# Minibinder design review: Peptidase M23 domain-containing protein

The target was a bacterial Peptidase M23 domain-containing protein.

Target sequence: MDGRPQYPLTRTESIACGHWDKNSQDYPYFGAPRSRNTRNHAGVDIYPAGGAGSPVKALADGVILKIAPFYTRANGEVTYGVLVDHADFVANYAELEKPEITVSAAIKQGEAIGRVSGTRQLHFELYTKGTTDWLQWYGKQPDNLLDPTDMLVKLLYPNAASPGKSDGMAAESYSKTPAN

Starting binder: MNVEALDLNSPEEFERMLEELRERVRRAFRRYKESGGTPAAHKEFAQAEKEYFIVFFRYRRWLAENA

Computed backbone of the complex, before any changes:
């Protein structure tokens, strides 16, 4: 691989859905309402063309910090999260089938983390360096929780995103979420 | 739609087009969810989002050049 961060899904028609207003009934975006408006969406949902079972790959080199149940679906399926310490950030790759990788493993960019569960989406959360666990967003946005939209949009549409103009425009254009 | 060929020359024109494209993304996403995730509906959703971001980045570039 050429060392650049890599979009976490292998089928390139995949979507980052972060540029919606907060009143949308569709819930893929960062900060979208959950649980009768008591909780906010701590990441973005990305929809691979292949749906359930689609491979999920590491954006960059890293170390796996945590593998644990993320939530259980109404049909009984347990979905998993994989928290990875990357060079400049920590990422949670969530709503996965039970992964076969192990905690403490070094992982290389493009290496398999797991597969999208029956939810048919990857739930992706972004945290500041030094984060050791994922969280739930109740009330005020946690200081270490970042909006991943800009990163993912630039990775998905690199030719449309001029290198000199990239710095957080996605969040600015749509969301009141703080950027770091 | 061929958004790269659109003749957009003012903040008003860009912002109006971006709002229309955003609404197209919402509708395509809804159809994708209602379909149960069919490949055709996914393709429509992915295309709508791509078109939105093409114009979004074009507008950012236009602003930088016309400041």
């Amino acid at each position: 691989m050429d060392g650049r961060p890599q979009y976490p899904l292998t089928r390139t028609e995949s979507i980052a859905c972060g540029h919606w207003d907060k009143n949308s009934q569709d819930y893929p975006y960062f900060g979208a309402p959950r649980s009768r408006n008591t909780r906010n969406h701590a990441g973005v949902d990305i929809y691979p063309a292949g749906g359930a079972g689609s491979p999920v790959k590491a954006l960059a080199d890293g170390v796996i910090l945590k593998i644990a149940p993320f939530y259980t679906r109404a049909n009984g399926e347990v979905t998993y999260g994989v928290l990875v310490d990357h060079a400049d950030f920590v990422a949670n790759y969530a709503e996965l089938e039970k992964p076969e990788i192990t905690v403490s493993a070094a992982i290389k960019q493009g290496e398999a983390i797991g597969r999208v569960s029956g939810t048919r989406q990857l739930h992706f959360e972004l945290y500041t360096k030094g984060t050791t666990d994922w969280l739930q967003w109740y009330g005020k946005q946690p200081d270490n929780l970042l909006d991943p939209t800009d990163m993912l949009v630039k990775l998905l549409y690199p030719n449309a995103a001029s290198p000199g103009k990239s710095d957080g425009m996605a969040a600015e254009s749509y969301s009141k979420t703080p950027a770091n | 739609m061929n958004v790269e060929a659109l003749d957009l020359n003012s903040p008003e024109e860009f912002e109006r087009m971006l709002e229309e494209l955003r609404e197209r993304v919402r509708r395509a996403f809804r159809r994708y969810k209602e379909s149960g995730g069919t490949p055709a509906a996914h393709k429509e959703f992915a295309q709508a989002e791509k078109e939105y971001f093409i114009v979004f980045f074009r507008y950012r570039r236009w602003l930088a050049e016309n400041a």

Every structure and outcome here reflects a computed view of the interface, and none was measured in a laboratory.

## 1. Positions 46 and 56

The first variant put glutamine in place of the binder's Ala46, which rested against target Ile15, and lysine in place of Phe56, which grazed target His19 and Ser173. As a result, predicted affinity increased, and this variant became the incumbent, the design to build on.

Gln46 met target Ser14, and its backbone hydrogen-bonded to target Tyr157. The pose shifted, losing packing against target His19 and adding a hydrogen bond from binder Glu49 to Tyr157. That repositioning may explain the gain, but neither substitution was isolated.

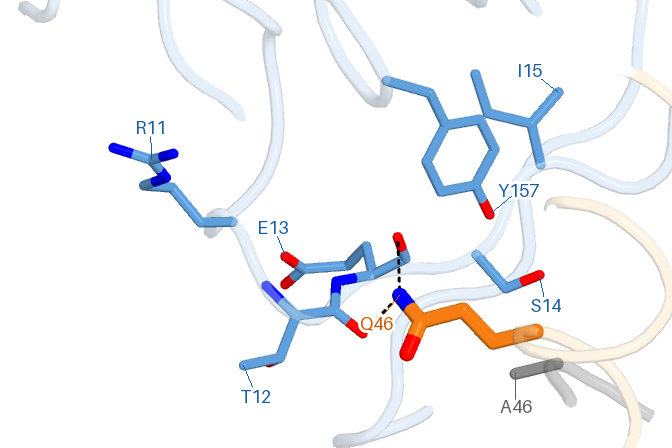
Glutamine in place of Ala46 near target Ser14, Ile15 and Tyr157, with the old side chain gray, the new one orange and target residues blue. Throughout, dashed lines are the polar contacts of just the one model drawn; some don't hold up in repeat predictions, and the text doesn't count them.

## 2. Positions 53 and 57

Glutamate went in place of Phe53, which touched target Cys17, Thr149 and Val153, and threonine in place of Phe57, which covered target Asp150, Val153, Lys154, Ala160 and Ala161. With both introduced, binding was predicted to weaken, so the incumbent stayed.

Glu53 touched target Val153 and Tyr157, while Thr57 reached only the alanines. Smaller, polar side chains probably covered this largely nonpolar helical surface less well.

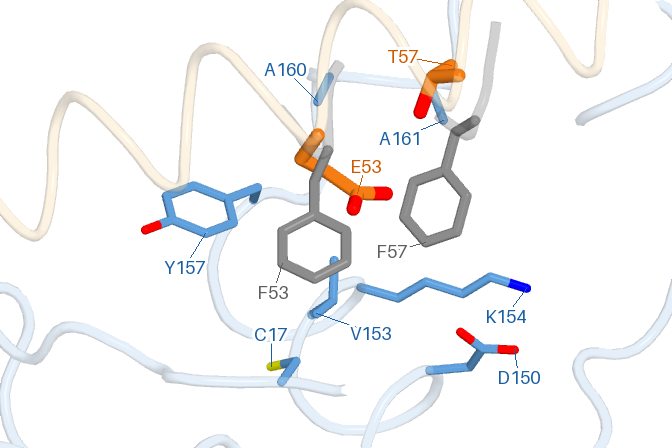
Glutamate in place of Phe53 and threonine in place of Phe57, near target Val153, Tyr157 and Ala160.

## 3. Positions 42 and 57

This variant carried threonine in place of His42 and tryptophan in place of Phe57, the ring over target Val153. His42 had nestled among target Glu13, Ser14 and Tyr47 through Ala49, hydrogen-bonding to the Tyr47 and Ala49 backbones. The modelled binder was far looser than the incumbent and was dropped.

Thr42 retained only Glu13, whereas Trp57 kept most of the old ring's contacts. The lost histidine was therefore the likelier cause.

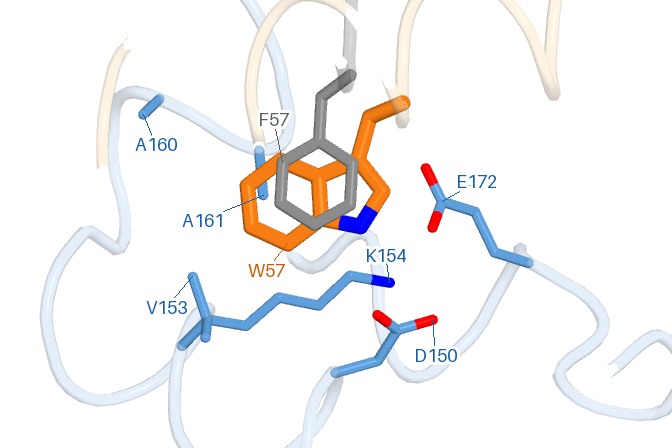
Tryptophan in place of Phe57, near target Val153, Lys154 and Ala160.

## 4. Position 49

Tryptophan was tried in place of Glu49, which hydrogen-bonded to target Tyr157 and the backbone of target Ala16 and Cys17. Against the incumbent, the predicted outcome was a loss, and glutamate stayed.

Trp49 packed more broadly and still bonded to the target backbone, but the hydrogen bonds to Tyr157 from both this position and binder Gln46 disappeared. Extra bulk apparently could not compensate.

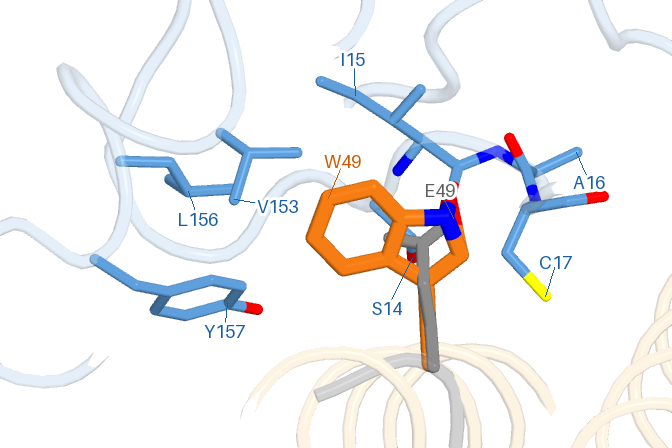
Tryptophan in place of Glu49, near target Ala16, Cys17 and Tyr157.

## 5. Position 53

Tryptophan went in place of Phe53, which lay against target Cys17, Thr149 and Val153. The substitution raised computed affinity and was carried forward.

Trp53 kept Thr149 and Val153 and exchanged Cys17 for target Tyr157. The larger ring probably spanned this helical patch more fully.

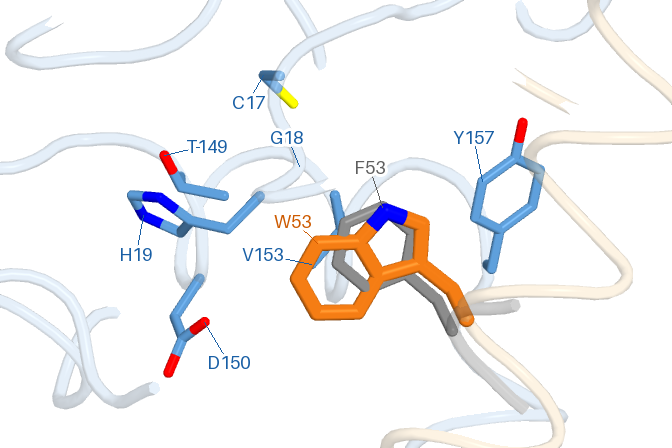
Tryptophan in place of Phe53, near target Thr149, Val153 and Tyr157.

## 6. Positions 42 and 56

Lysine went in place of His42, which bonded to the backbone of target Tyr47 and Ala49, and arginine in place of Lys56, which only brushed target Asn180. Once these were introduced, expected binding weakened sharply, and neither was kept.

The variant could not be placed reliably, leaving its contacts unknown. A flexible, charged lysine may have been unable to reproduce the histidine ring's bonding geometry.

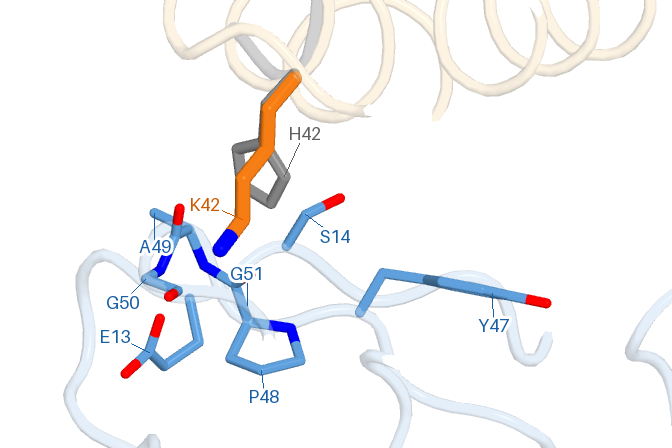
Lysine in place of His42, laid onto the earlier design's pose near target Tyr47, Pro48 and Ala49.

## 7. Positions 46 and 49

The binder received glutamate in place of Gln46, then bonded to the backbone of target Thr12, and aspartate in place of Glu49, bonded to target Tyr157 and the backbone from Ile15 to Cys17. It was predicted to be on par with the incumbent, which remained.

Glu46 made only glancing contact. The shorter Asp49 lost the backbone bonds but kept the one to Tyr157, suggesting that the former were dispensable.

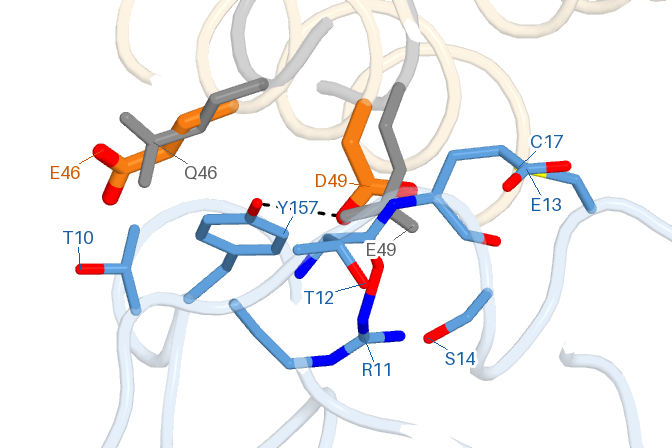
Glutamate in place of Gln46 and aspartate in place of Glu49, near target Thr12, Cys17 and Tyr157.

## 8. Positions 36 and 50

Glutamine went in place of loop residue Gly36, which skimmed target Arg120, and phenylalanine in place of Lys50, which leaned on target Tyr157. Relative to the incumbent, modelled binding was a wash, and neither was adopted.

Both new residues repeated the old contacts, so the added side-chain bulk seemingly found nothing more to hold.

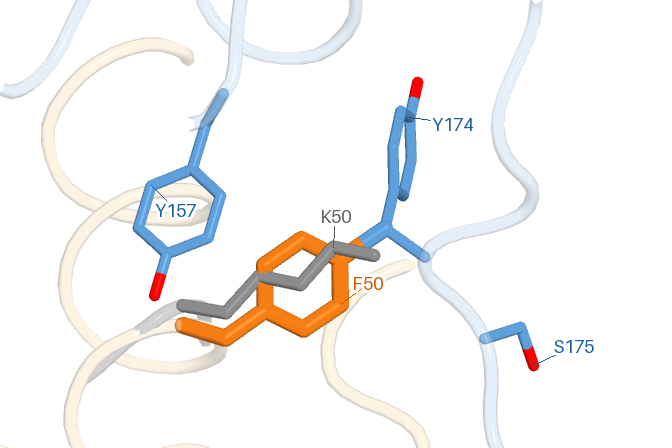
Phenylalanine in place of Lys50, near target Tyr157.

## 9. Positions 29 and 42

Isoleucine went in place of Phe29, which sat among target Trp20, Tyr27, Pro28 and Tyr47, and lysine in place of His42, the backbone partner of target Tyr47 and Ala49. Predicted affinity fell steeply as a result, and the incumbent stood.

No dependable pose emerged. Lys42 had accompanied a similar result in variant 6, so any separate cost of removing the Phe29 ring remained unknown.

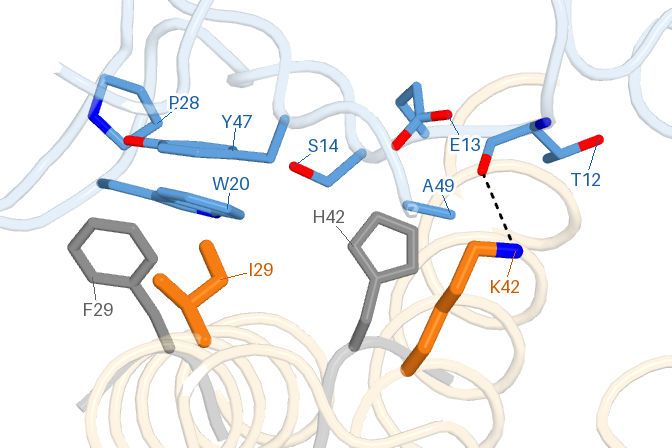
Isoleucine in place of Phe29 and lysine in place of His42, near target Trp20, Pro28 and Tyr47.

## 10. Positions 53 and 54

This variant had isoleucine in place of Trp53, which covered target Thr149, Val153 and Tyr157, and asparagine in place of Ile54, which touched target Ala160. With the pair installed, binding was expected to weaken greatly, and both were discarded.

Ile53 lost Thr149, Asn54 found no stable partner, and binder Val25 and Arg26 lost contact with target Trp20. Reduced nonpolar coverage may have loosened the wider interface.

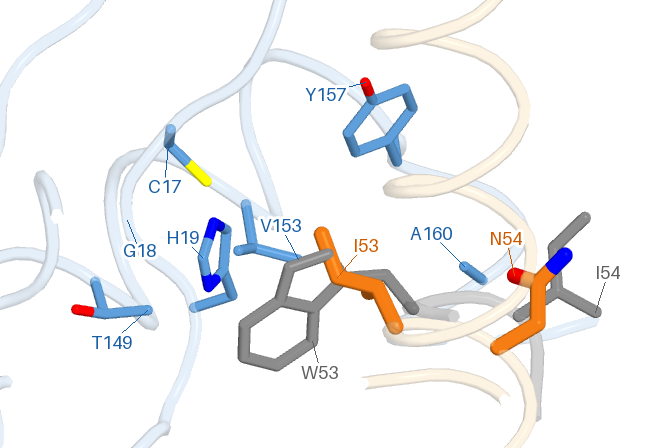
Isoleucine in place of Trp53 and asparagine in place of Ile54, near target Thr149, Val153 and Ala160.

## 11. Positions 45 and 49

Tryptophan went in place of Phe45, which lay on target Tyr47, and aspartate in place of Glu49, which bridged target Tyr157 and the backbone around Ala16. The modelled binder was about as tight as the incumbent and did not replace it.

Trp45 found no additional partner. Asp49 again kept the Tyr157 hydrogen bond while shedding the backbone ones, consistent with Tyr157 mattering more.

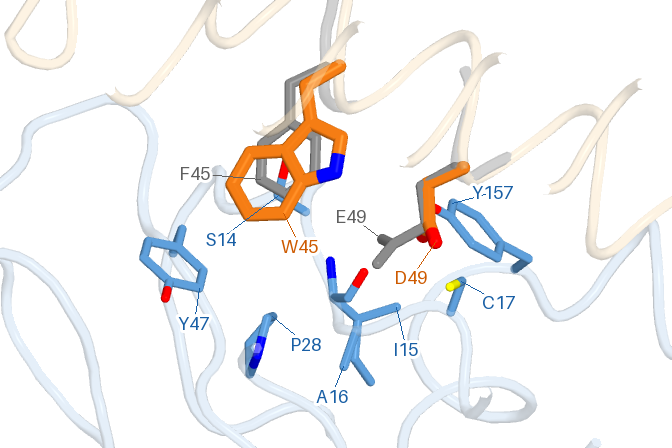
Tryptophan in place of Phe45 and aspartate in place of Glu49, near target Ile15, Tyr47 and Tyr157.

## 12. Position 50

Methionine was tried in place of Lys50, a neighbour of target Tyr157. The computed comparison with the incumbent was a draw, so lysine stayed.

Met50 rested on the same ring, suggesting that this contact did not need a positive charge.

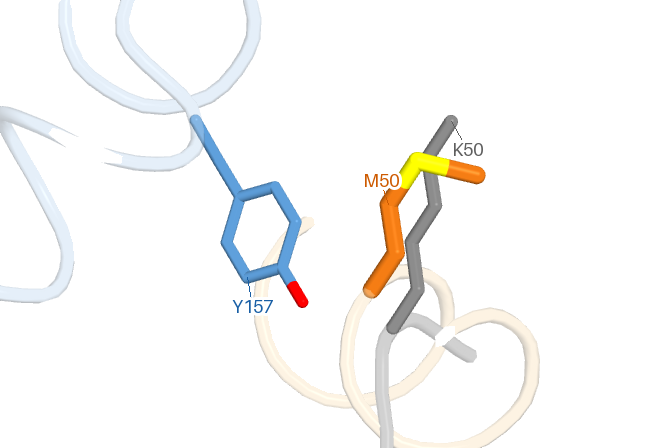
Methionine in place of Lys50, beside target Tyr157.

## 13. Position 42

Isoleucine went in place of His42, which touched target Pro48 and bonded to the backbone on either side. This lowered predicted affinity, and histidine was retained.

Ile42 touched only target Ala49. Its side chain cannot hydrogen-bond, so this isolated change supported the idea that the histidine's bonds and fit anchored the binder.

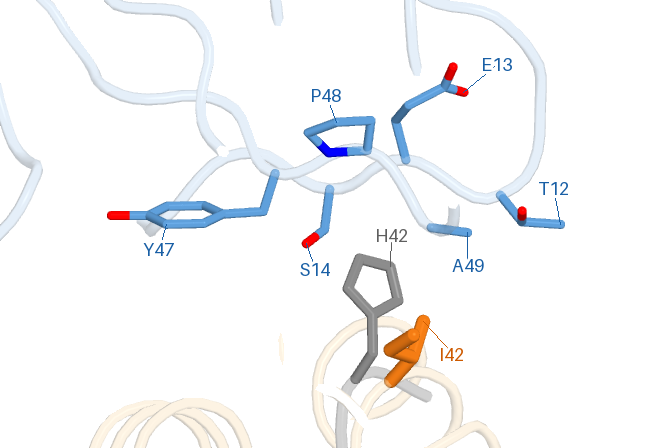
Isoleucine in place of His42, near target Tyr47, Pro48 and Ala49.

## 14. Positions 37 and 50

Glutamine went in place of Gly37, at the fringe of target Arg120, and tyrosine in place of Lys50, against target Tyr157. With both present, binding was predicted to stay about the same, and the incumbent held.

Gln37 settled against Arg120 and Tyr50 against Tyr157, while binder Arg30 gained a hydrogen bond to target Tyr27. The contacts did not explain the lack of benefit.

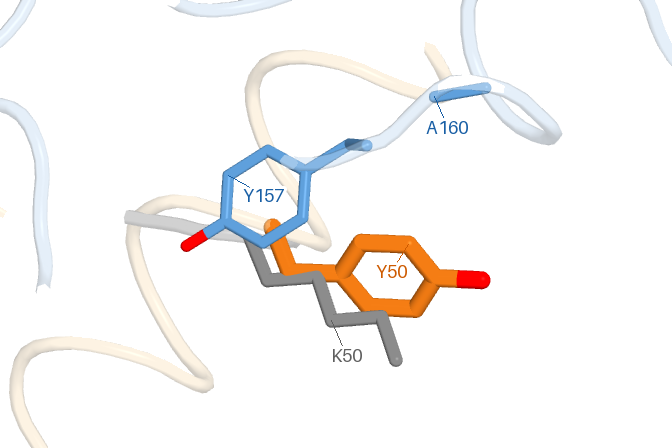
Tyrosine in place of Lys50, near target Tyr157 and Ala160.

## 15. Positions 46 and 49

Alanine returned in place of Gln46, which bonded to the backbone of target Thr12, and histidine went in place of Glu49, which bonded to target Tyr157 and the backbone from Ile15 to Cys17. The binder was predicted to be tighter than the incumbent and succeeded it.

Ala46 rested on target Ile15. His49 lay against target Ala16 and Tyr157, preserving the tyrosine hydrogen bond, and the backbone of binder Lys50 gained its own bond to Tyr157. A better fit around that tyrosine was plausible, though the credit could not be divided.

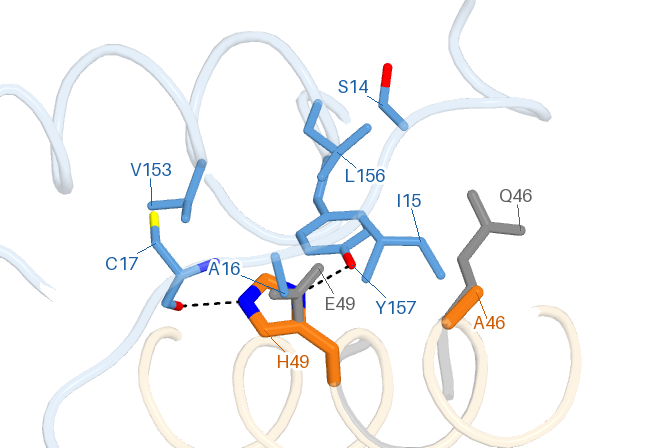
Alanine in place of Gln46 and histidine in place of Glu49, near target Ile15, Ala16 and Tyr157.

## 16. Positions 49 and 61

Tryptophan went in place of His49, the partner of target Tyr157, and lysine in place of Arg61, which bonded to the backbone of target Ala160 and touched Pro163. Compared with the incumbent, the modelled outcome was a loss, and neither was kept.

Trp49 again packed widely without hydrogen-bonding to Tyr157, and binder Lys50 lost its bond there too. Lys61 retained only Pro163. Missing hydrogen bonds at either site could have been responsible.

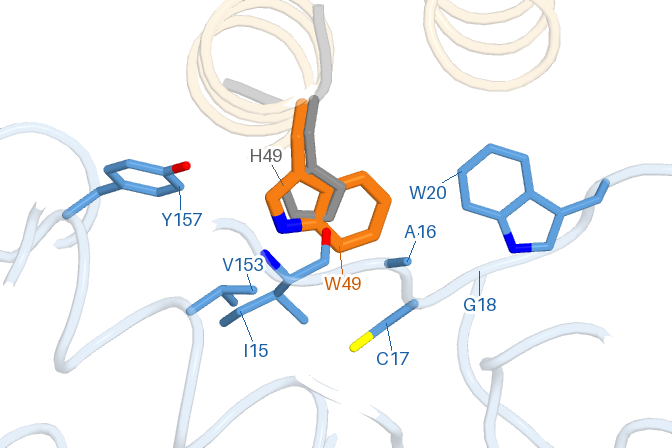
Tryptophan in place of His49, near target Ala16, Val153 and Tyr157.

## 17. Position 32

Phenylalanine went in place of Tyr32, which lay against target Tyr47. Predicted affinity held, and the incumbent was unchanged.

Phe32 made the same contact, so the hydroxyl probably contributed little.

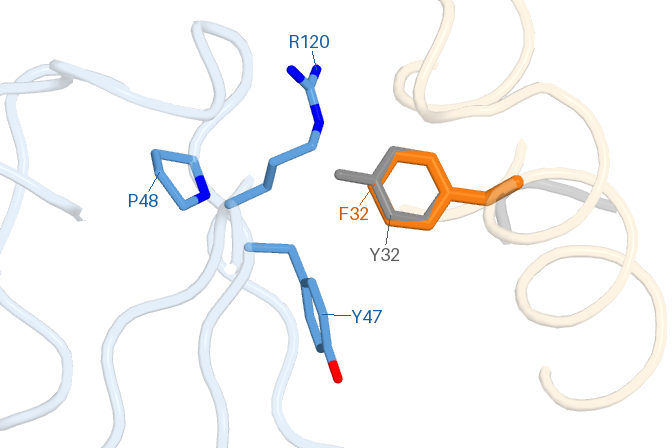
Phenylalanine in place of Tyr32, near target Tyr47, Pro48 and Arg120.

## The resulting design

Variant 15 was the best overall, with a confidently modelled interface and far better predicted binding than the start. It differed from the start by histidine in place of Glu49, tryptophan in place of Phe53 and lysine in place of Phe56.

Final binder: MNVEALDLNSPEEFERMLEELRERVRRAFRRYKESGGTPAAHKEFAQAHKEYWIVKFRYRRWLAENA

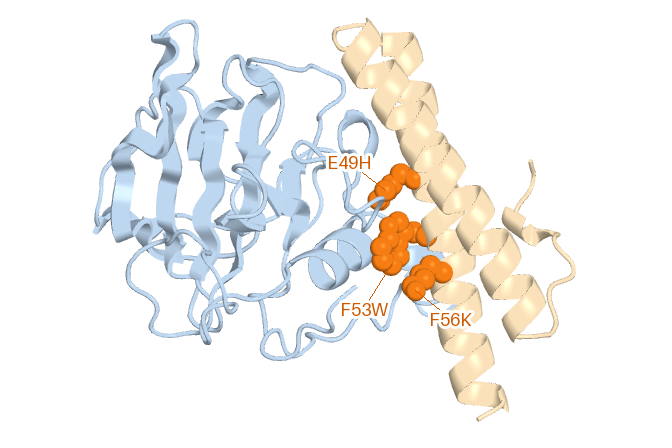
The final complex, with the target pale blue, the binder pale orange and side chains that differ from the start as orange spheres.

## What the target wants from a binder

The predictions favored histidine at binder position 42, bonded to the backbone of target Tyr47 and Ala49, and a large aromatic at 53, where tryptophan covered target Thr149, Val153 and Tyr157. At 49 they favored a side chain that hydrogen-bonded to Tyr157, with histidine alongside binder Ala46 faring best.

The favored design also kept Phe29 against target Trp20 and Tyr47, Phe57 over target Val153, and Arg61 bonded to target Ala160, although none of these was varied alone. Binder position 50 accepted methionine or aromatic rings, and 32 and 45 each accepted another aromatic, all without predicted gain.

The predictions argued against replacing His42, putting tryptophan at 49, or trading the nonpolar side chains at 53, 54 and 57 for smaller or polar ones, though that last warning rested on paired substitutions.